# Shaping a minibinder against pyridoxine/pyridoxamine 5'-phosphate oxidase

The target is pyridoxine/pyridoxamine 5'-phosphate oxidase from Actinomycetes.

Target sequence: MGVELSEAVRALIDGRNYAALATINADGGPQTSAMWVGRDGDDLLFSTVAGRSKERNMRRDPRVSVTIMDREDPERYTEIRGRASITPDPERSLDNELSHKYDGRDAGPDAPGAERVIVRVVAERVTGHVR

Starting binder sequence: SKKEEAKELIKEIEKLLKKEKKLSKKELAKEAKKILKKAIKFFEKYEDDDDFGEQYRTAKSVLGEGGDGDVKMGLFILAIAALVFKRV

Computed backbone of the complex, before any changes:
């Protein structure tokens, strides 16, 4: 089961800070990317498309690390280690929610045939300067 | 090609980082913004190709925040972009 996040960590996630999401490639090496991030209780939420490298990585090995730095003071950062699970988002509800958070509008259209998914990260360990 | 374009972007980022101490904060922001715009075009061109759709959206969001004097988030995004480019 996941750990409880502090109010300070929740504030970093809720702010318009950008997350660095690390996933594990088939060869065991890391892949990192900058992501919009959301929260549901103490879980982190990401929107991506089925078939992308990070999505395939998390299906194969759900271990992830998420670093979030305060955009005004990057030394105020948290690293959340956890496990990802993936569920469909056919209505693109999370994608639009995150687009409103970061850009103030609904997300633009995806490519034809794209299948949006929700990545839910359950936190197992929190480190960094903000815990 | 995608690999050649990625290598050129990496070279530009490395050049900027080597000049970092020689540039004022304002000059650094201006140069970082130029490279960020090129990175956005790269991510847009290859949007459906491995993970680049999210990179496009985050880079666009950072660029759209404006601000000419604070480069911290721009440099963070470029650092992440360089890691992505090295995997192409």
């Amino acid at each position: 089961m996941g750990v409880e996040l502090s109010e300070a960590v929740r504030a970093l996630i809720d702010g318009r800070n950008y997350a660095a999401l690390a996933t594990i490639n088939a060869d065991g090496g890391p892949q990192t990317s900058a992501m919009w991030v959301g929260r549901d209780g103490d879980d982190l939420l990401f929107s991506t498309v089925a078939g992308r490298s990070k999505e395939r990585n998390m299906r194969r090995d759900p271990r992830v690390s998420v670093t979030i730095m305060d955009r005004e003071d990057p030394e105020r950062y948290t690293e959340i280690r956890g496990r990802a699970s993936i569920t469909p988002d056919p209505e693109r509800s999370l994608d639009n929610e995150l687009s409103h958070k970061y850009d103030g509008r609904d997300a633009g259209p995806d490519a034809p045939g794209a299948e949006r998914v929700i990545v839910r990260v359950v936190a197992e360990r929190v480190t960094g300067h903000v815990r | 090609s995608k690999k050649e374009e990625a290598k050129e972007l990496i070279k530009e980022i490395e050049k900027l980082l080597k000049k970092e101490k020689k540039l004022s904060k304002k000059e650094l922001a201006k140069e970082a913004k130029k490279i960020l715009k090129k990175a956005i075009k790269f991510f847009e061109k290859y949007e459906d190709d491995d993970d680049f759709g999210e990179q496009y959206r985050t880079a666009k969001s950072v660029l759209g925040e404006g601000g000419d004097g604070d480069v911290k988030m721009g440099l963070f995004i470029l650092a992440i972009a360089a890691l992505v480019f090295k995997r192409v």

Every structure and effect described here comes from computational prediction, not from measurement.

## The binder's third and fourth helices and a nearby loop

The first mutant, E47T/E54I, replaces two binder glutamates, one in a loop and one in helix 3. Neither has contacts to assign, because the starting design has no dependable placement on the target. Predicted affinity falls. The mutant cannot be placed either, so the starting sequence remains the working design, the best so far and the base for the next mutant.

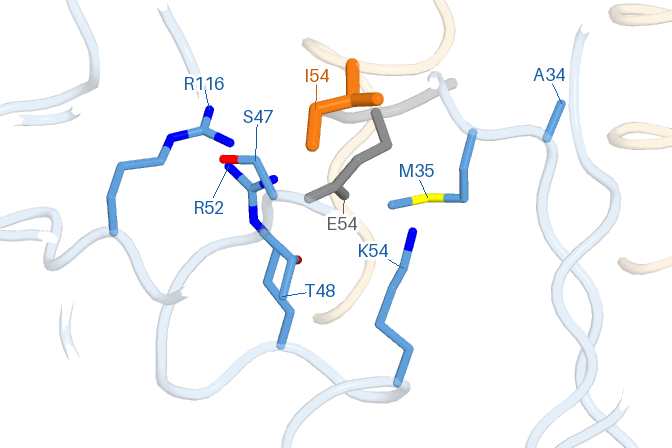
E54I near the target's Met35, Thr48, Arg52, Lys54 and Arg116, with the old side chain gray, the new one orange and target residues blue. Only one of the repeated predictions is pictured each time, with dashes for its possible hydrogen bonds; the description keeps to bonds found in a majority of the models.

F76L trades an aromatic ring in helix 4, with no known partners yet, for a smaller branched side chain. The result is a predicted loss. The binding mode stays uncertain, leaving no contacts to explain it.

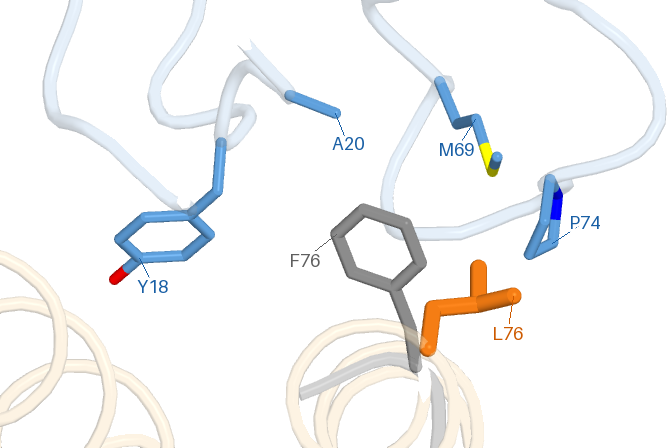
F76L with the target's Tyr18, Ala20, Met69 and Pro74.

M73L/R87N changes a flexible methionine and a charged arginine in helix 4, both still without defined contacts. The pair is predicted to impair binding. The complex remains unresolved, and either mutation could be responsible.

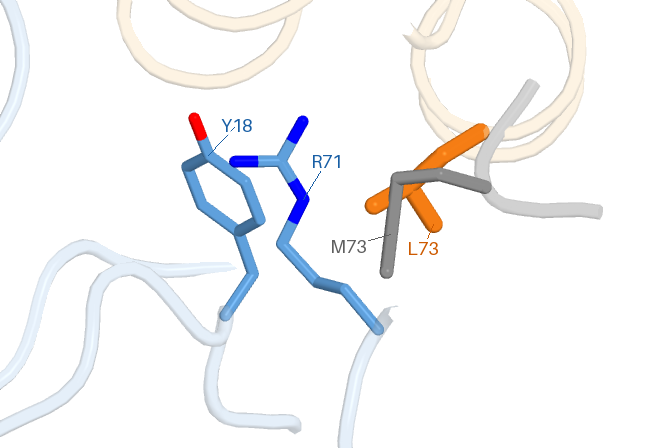
M73L beside the target's Tyr18 and Arg71.

D51A strips the carboxylate from a loop residue whose partners are likewise unknown. Predicted affinity drops, and again no reliable structure emerges to show why.

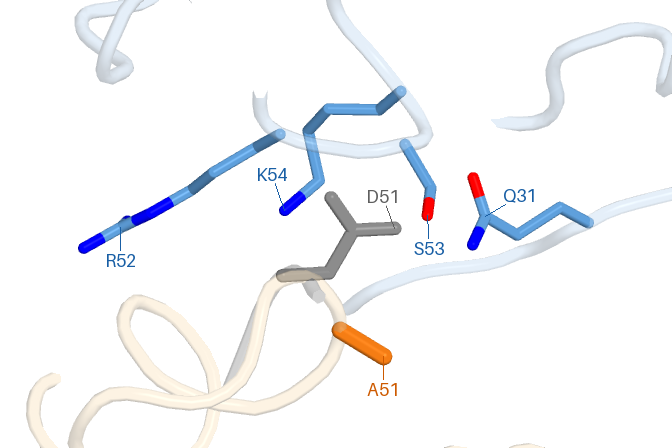
D51A near the target's Gln31, Arg52, Ser53 and Lys54.

## Helix 4 and the target's strands

I80V shortens a helix 4 isoleucine, so far without assignable contacts, by one carbon. It brings a large predicted gain and becomes the working design. The binder now has a well-defined position, with Val80 resting against the target's Thr32, Ser33 and Ala34 and its backbone hydrogen bonding to Thr32. Valine may let the helix lie close to this strand where isoleucine was slightly too long.

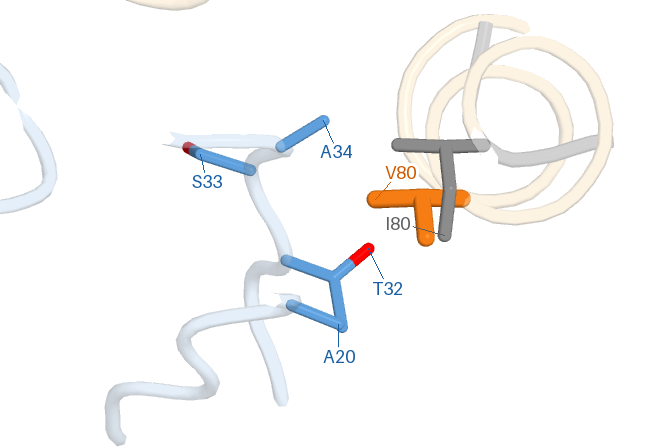
I80V with the target's Ala20, Thr32, Ser33 and Ala34.

F76W enlarges the binder ring that now sits against the target's Tyr18, Ala19, Ala20 and Met69. This is predicted to be highly damaging, and the binder no longer docks convincingly. Tryptophan probably overfills the hydrophobic patch. Leucine also fared poorly, though in the unresolved starting design, so phenylalanine may be about the size this spot accepts.

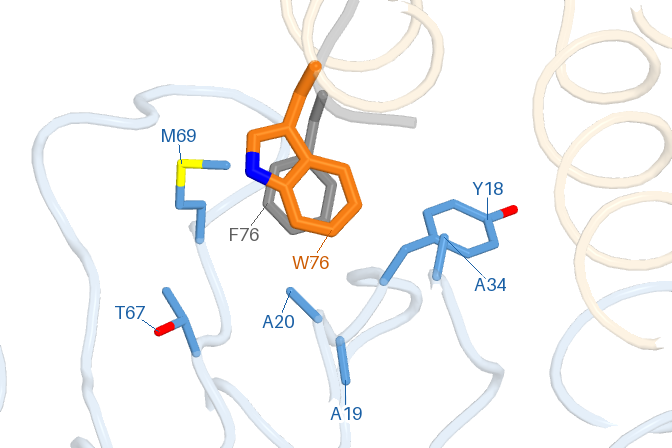
F76W among the target's Tyr18, Ala19, Ala20, Ala34, Thr67 and Met69.

## Helix 3 and its neighbors

T58Y/F76G removes that same ring and puts a tyrosine in helix 3. There, the binder's Thr58 nestles against the target's Tyr18, Ala34 and Met35 and hydrogen bonds to the Ala34 backbone. Predicted affinity falls steeply, and the placement becomes unreliable. Tyrosine could crowd a tight site, while glycine leaves the hydrophobic patch bare and tends to destabilize a helix. The two effects cannot be separated.

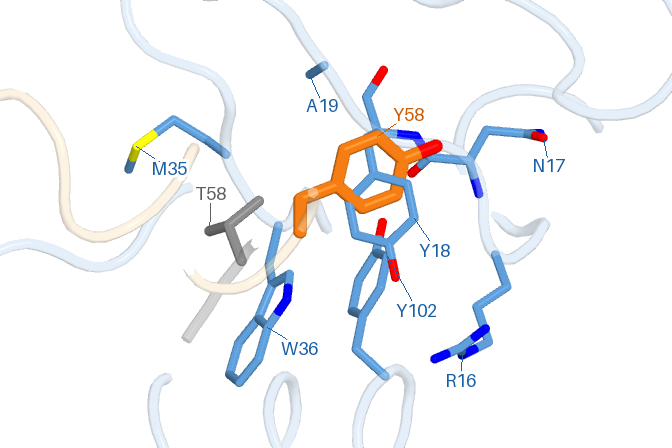
T58Y overlaid on the working design's pose, with the target's Tyr18, Ala19, Met35, Trp36 and Tyr102.

T58Q/F76G alters the same two sets of contacts, this time with a slimmer, flexible glutamine at binder position 58. It too is a large predicted loss, with no settled binding mode. Because both mutants carry Gly76, the missing ring could account for both results, and they say little about position 58 alone.

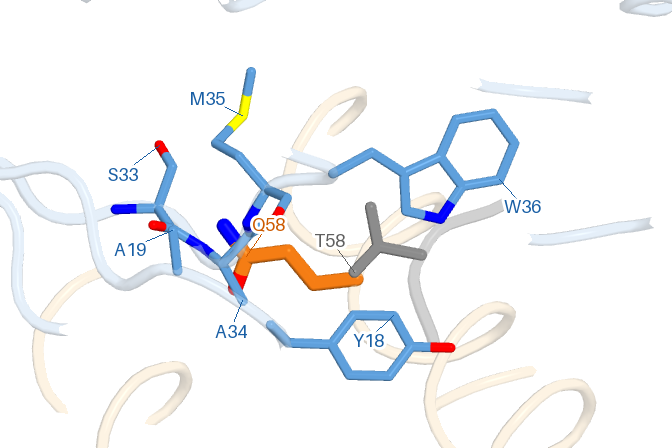
T58Q superimposed on the working design's pose, with the target's Tyr18, Ser33, Ala34, Met35 and Trp36.

D50E/V62Y enlarges two binder residues. Asp50, in the loop, forms a salt bridge with the target's Arg56 and uses its backbone to hydrogen bond with Ser53, while Val62 in helix 3 leans on the target's Tyr18. The combination is predicted to impair binding severely, and no trustworthy complex remains. Glutamate keeps the charge, so the added bulk beside Tyr18 is a plausible culprit, though neither mutation is tested alone.

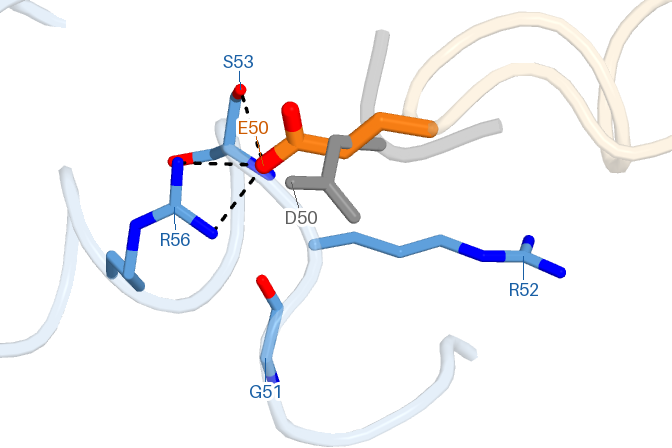
D50E beside the target's Gly51, Arg52, Ser53 and Arg56.

E54N/R87Q neutralizes two binder charges. Glu54 lies against the target's Met35, Thr48 and Arg52, hydrogen bonds to Thr48, and makes salt bridges with Arg52, Lys54 and Arg116. The binder's Arg87 hydrogen bonds to the backbone of the target's Pro30. Predicted affinity plunges, and the binder loses its defined position. A short, neutral asparagine is probably a poor match for such a positive cluster, although R87Q may contribute.

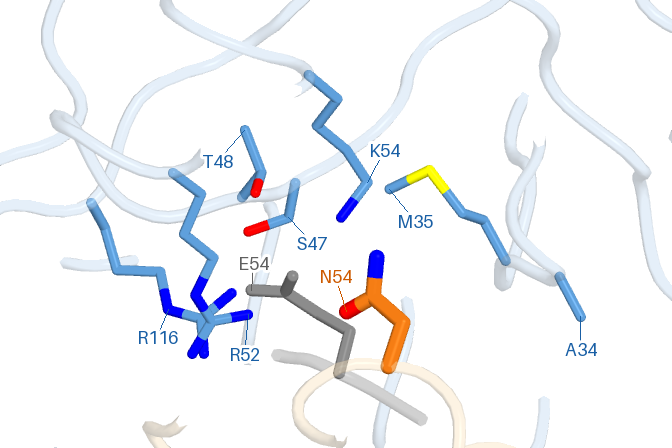
E54N with the target's Met35, Thr48, Arg52, Lys54 and Arg116.

V62F/I77V places a ring where the binder's Val62 meets the target's Tyr18, and trims Ile77 in helix 4, which only grazes the target's Ala34. A large predicted loss follows, with the docking uncertain. Both mutants with an aromatic residue at position 62 behave this way, hinting that there is little room beside Tyr18.

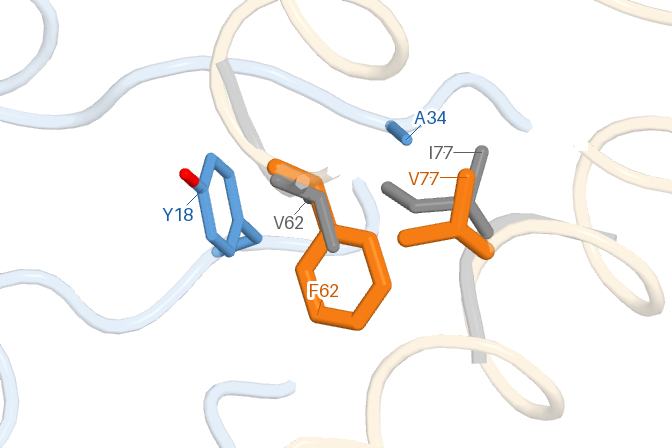
V62F/I77V with the target's Tyr18 and Ala34.

## Around the rim of the interface

D70T/I77V pairs the same trim of the binder's Ile77 with a change at its loop residue Asp70, which has no lasting contact with the target. Predicted affinity rises, and both mutations join the working design. Neither new residue touches the target consistently, so direct contacts do not explain the gain.

Elsewhere, the binder's Ser61 gains a hydrogen bond to the target's Asp103, and its Asp50 and Glu54 settle against the target's Arg52 and Lys54, respectively. The backbone hydrogen bonds from binder Asp50 and Gly53 disappear, so the binder may have shifted a little. Since Val77 is acceptable here, Phe62 is the likelier cause of the previous mutant's loss.

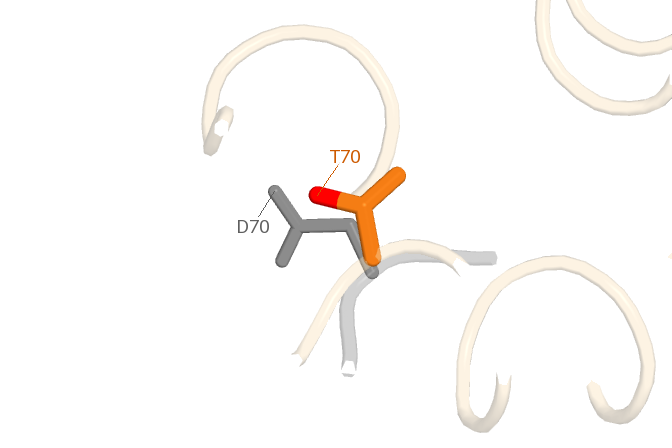
D70T, with no target residue close enough to be drawn.

R57K swaps one positive residue for another in helix 3. The binder's Arg57 lies against the target's Trp36 and forms a salt bridge with Asp95, despite the like charge of Arg116 nearby. The swap is predicted to be very damaging. Lysine keeps these contacts but also comes near the target's Arg92. Elsewhere, binder Glu54 adds packing on the target's Thr48, and binder Lys72 hydrogen bonds to the backbone of the target's Glu72. Extra repulsion, or the loss of arginine's flat guanidinium group beside Trp36, may matter, but the contacts hardly explain so large a drop.

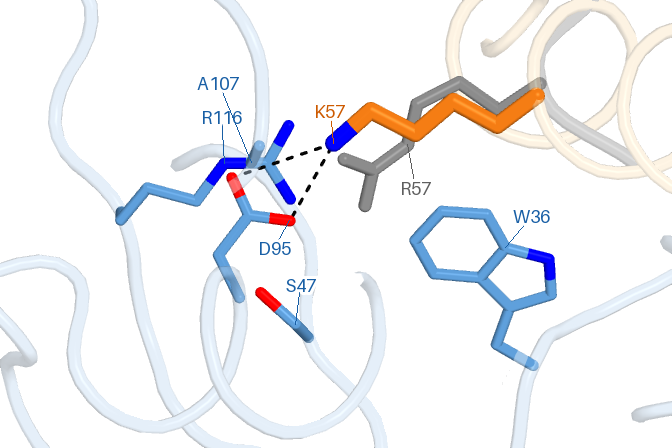
R57K with the target's Trp36, Ser47, Asp95, Ala107 and Arg116.

Q55E/K72F changes both helices. The binder's Gln55 hydrogen bonds to the backbone of the target's Ala34, and its Lys72 rests on the target's Pro74. The pair is predicted to be advantageous and is carried into the working design.

Glu55 now hydrogen bonds to the target's Ser33, and Phe72 covers the target's Glu72 as well as Pro74. The binder's Glu54 also picks up packing on Thr48 and a salt bridge to Arg116, while its Thr58 hydrogen bonds to the Ala34 backbone. An aromatic face suits a proline ring, and more negative charge may suit the basic region around Arg52, but neither mutation can take the credit alone.

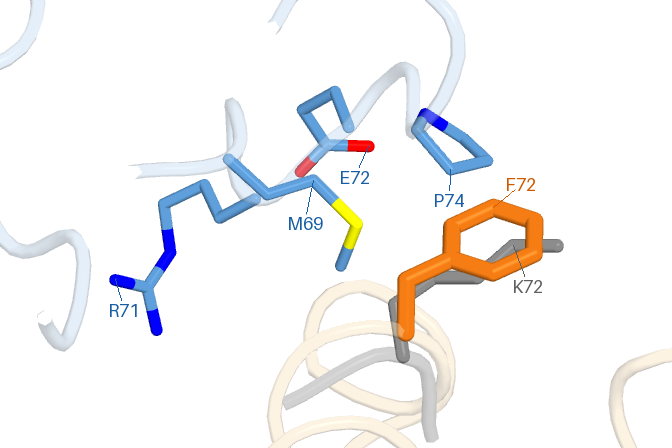
K72F with the target's Met69, Arg71, Glu72 and Pro74.

## Helix 3 along the target's Tyr18 and Ala34

T58S removes just a methyl group from the binder threonine that touches the target's Tyr18, Ala34 and Met35 and hydrogen bonds to the Ala34 backbone. Predicted affinity falls sharply, and the complex is no longer well defined. Serine still offers a hydroxyl, so the methyl probably fills a small hollow and holds that hydroxyl in position. A snug fit would also agree with the tyrosine and glutamine results, though F76G clouds those.

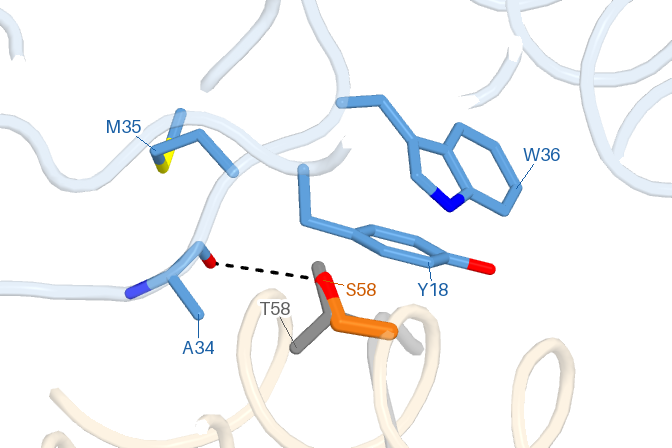
T58S among the target's Tyr18, Ala34, Met35 and Trp36.

E65Y replaces a binder glutamate that forms salt bridges with the target's Arg16 and Arg71 and a hydrogen bond with Tyr18. The outcome is a large predicted loss. Tyrosine lies against these same residues and keeps the hydrogen bond, but cannot make salt bridges. The binder's Ser61 also shifts from the target's Asp103 toward Tyr18 and Trp36, and its Met73 loses touch with Asn17. Added packing apparently does not make up for the missing charge.

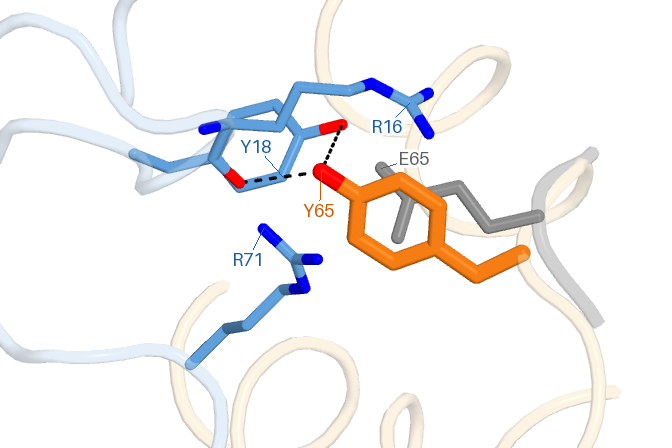
E65Y with the target's Arg16, Tyr18 and Arg71.

E65K reverses the charge of that same glutamate between the target's Arg16 and Arg71. This is also predicted to impair binding greatly. Lysine reaches toward the target's Asp103, touching it and hydrogen bonding to its backbone, while the binder backbone bonds to Arg16. The salt bridges and the hydrogen bond to Tyr18 are gone. Together, the two substitutions suggest that these arginines need a negative partner.

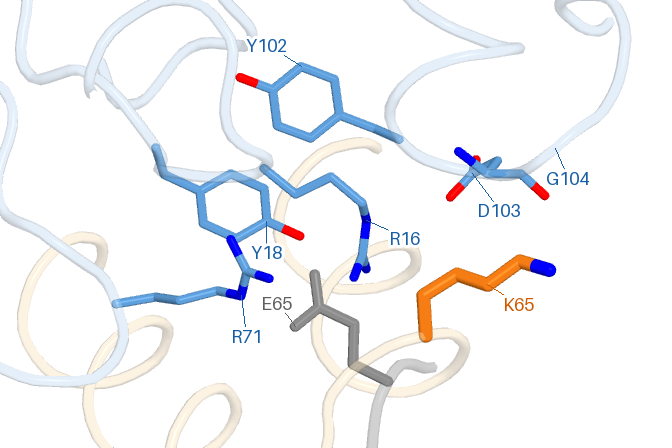
E65K with the target's Arg16, Tyr18, Arg71, Tyr102 and Asp103.

E55Q/R87W restores glutamine where the binder's Glu55 hydrogen bonds to the target's Ser33, and puts tryptophan at Arg87, which now only brushes the target's Pro30. The mutant is predicted to be strongly damaging. Gln55 lies against Ser33 and returns to the Ala34 backbone, while Trp87 finds no consistent partner.

Some contacts form elsewhere, including a hydrogen bond from binder Asp51 to the target's Gln31. However, binder Glu54 loses its salt bridge to Arg116, and binder Val62 and Val77 each lose an interaction with Tyr18. That salt bridge strengthens the case for Glu55, having appeared along with it, but Trp87 could share the blame.

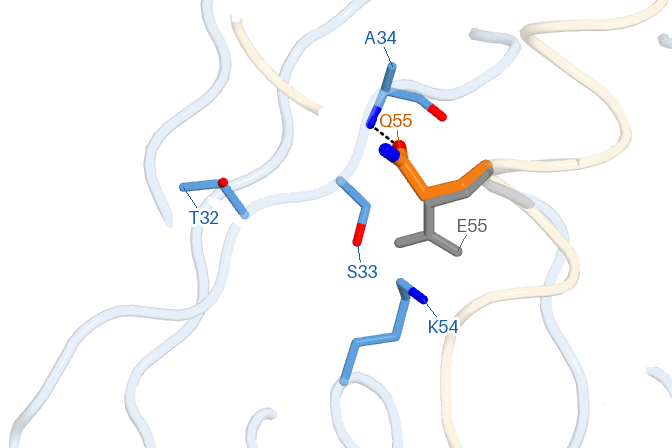
E55Q with the target's Thr32, Ser33, Ala34 and Lys54.

## The interface as a whole

The best design overall carries Q55E, D70T, K72F, I77V and I80V. It has a confidently modelled interface and a large predicted gain over the start.

Final binder sequence: SKKEEAKELIKEIEKLLKKEKKLSKKELAKEAKKILKKAIKFFEKYEDDDDFGEEYRTAKSVLGEGGDGTVFMGLFVLAVAALVFKRV

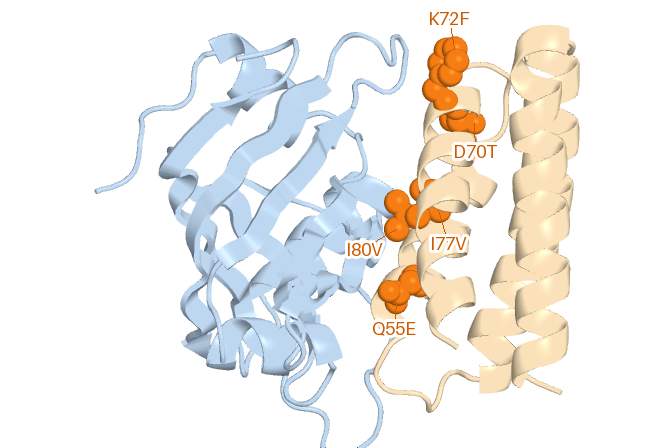
The final complex, with the target pale blue, the binder pale orange and side chains that differ from the start as orange spheres.

The predictions favor a closely fitted hydrophobic center, supplied by binder helices 3 and 4. The strongest single-mutation evidence is for valine at position 80 against the target's Thr32 to Ala34, phenylalanine at 76 over Tyr18, Ala19, Ala20 and Met69, and threonine at 58 against Tyr18, Ala34 and Met35. The binder's Val62, Met73 and Val77 complete the packing around the target's Tyr18.

Around that center, the predictions favor matched charges. Binder Glu65 pairs with the target's Arg16 and Arg71, and binder Arg57 with Asp95 beside Trp36. Binder Glu54 faces the target's Arg52, Lys54 and Arg116, although it was only changed alongside other residues. Glu55 and Phe72 are favored as a pair, as are Thr70 and Val77.

The predictions argue against extra bulk at binder positions 76 and 80, and probably 62, as well as against losing the ring at 76 or the acids at 65 and probably 54. Even conservative swaps call for care, since T58S and R57K each bring a large predicted loss.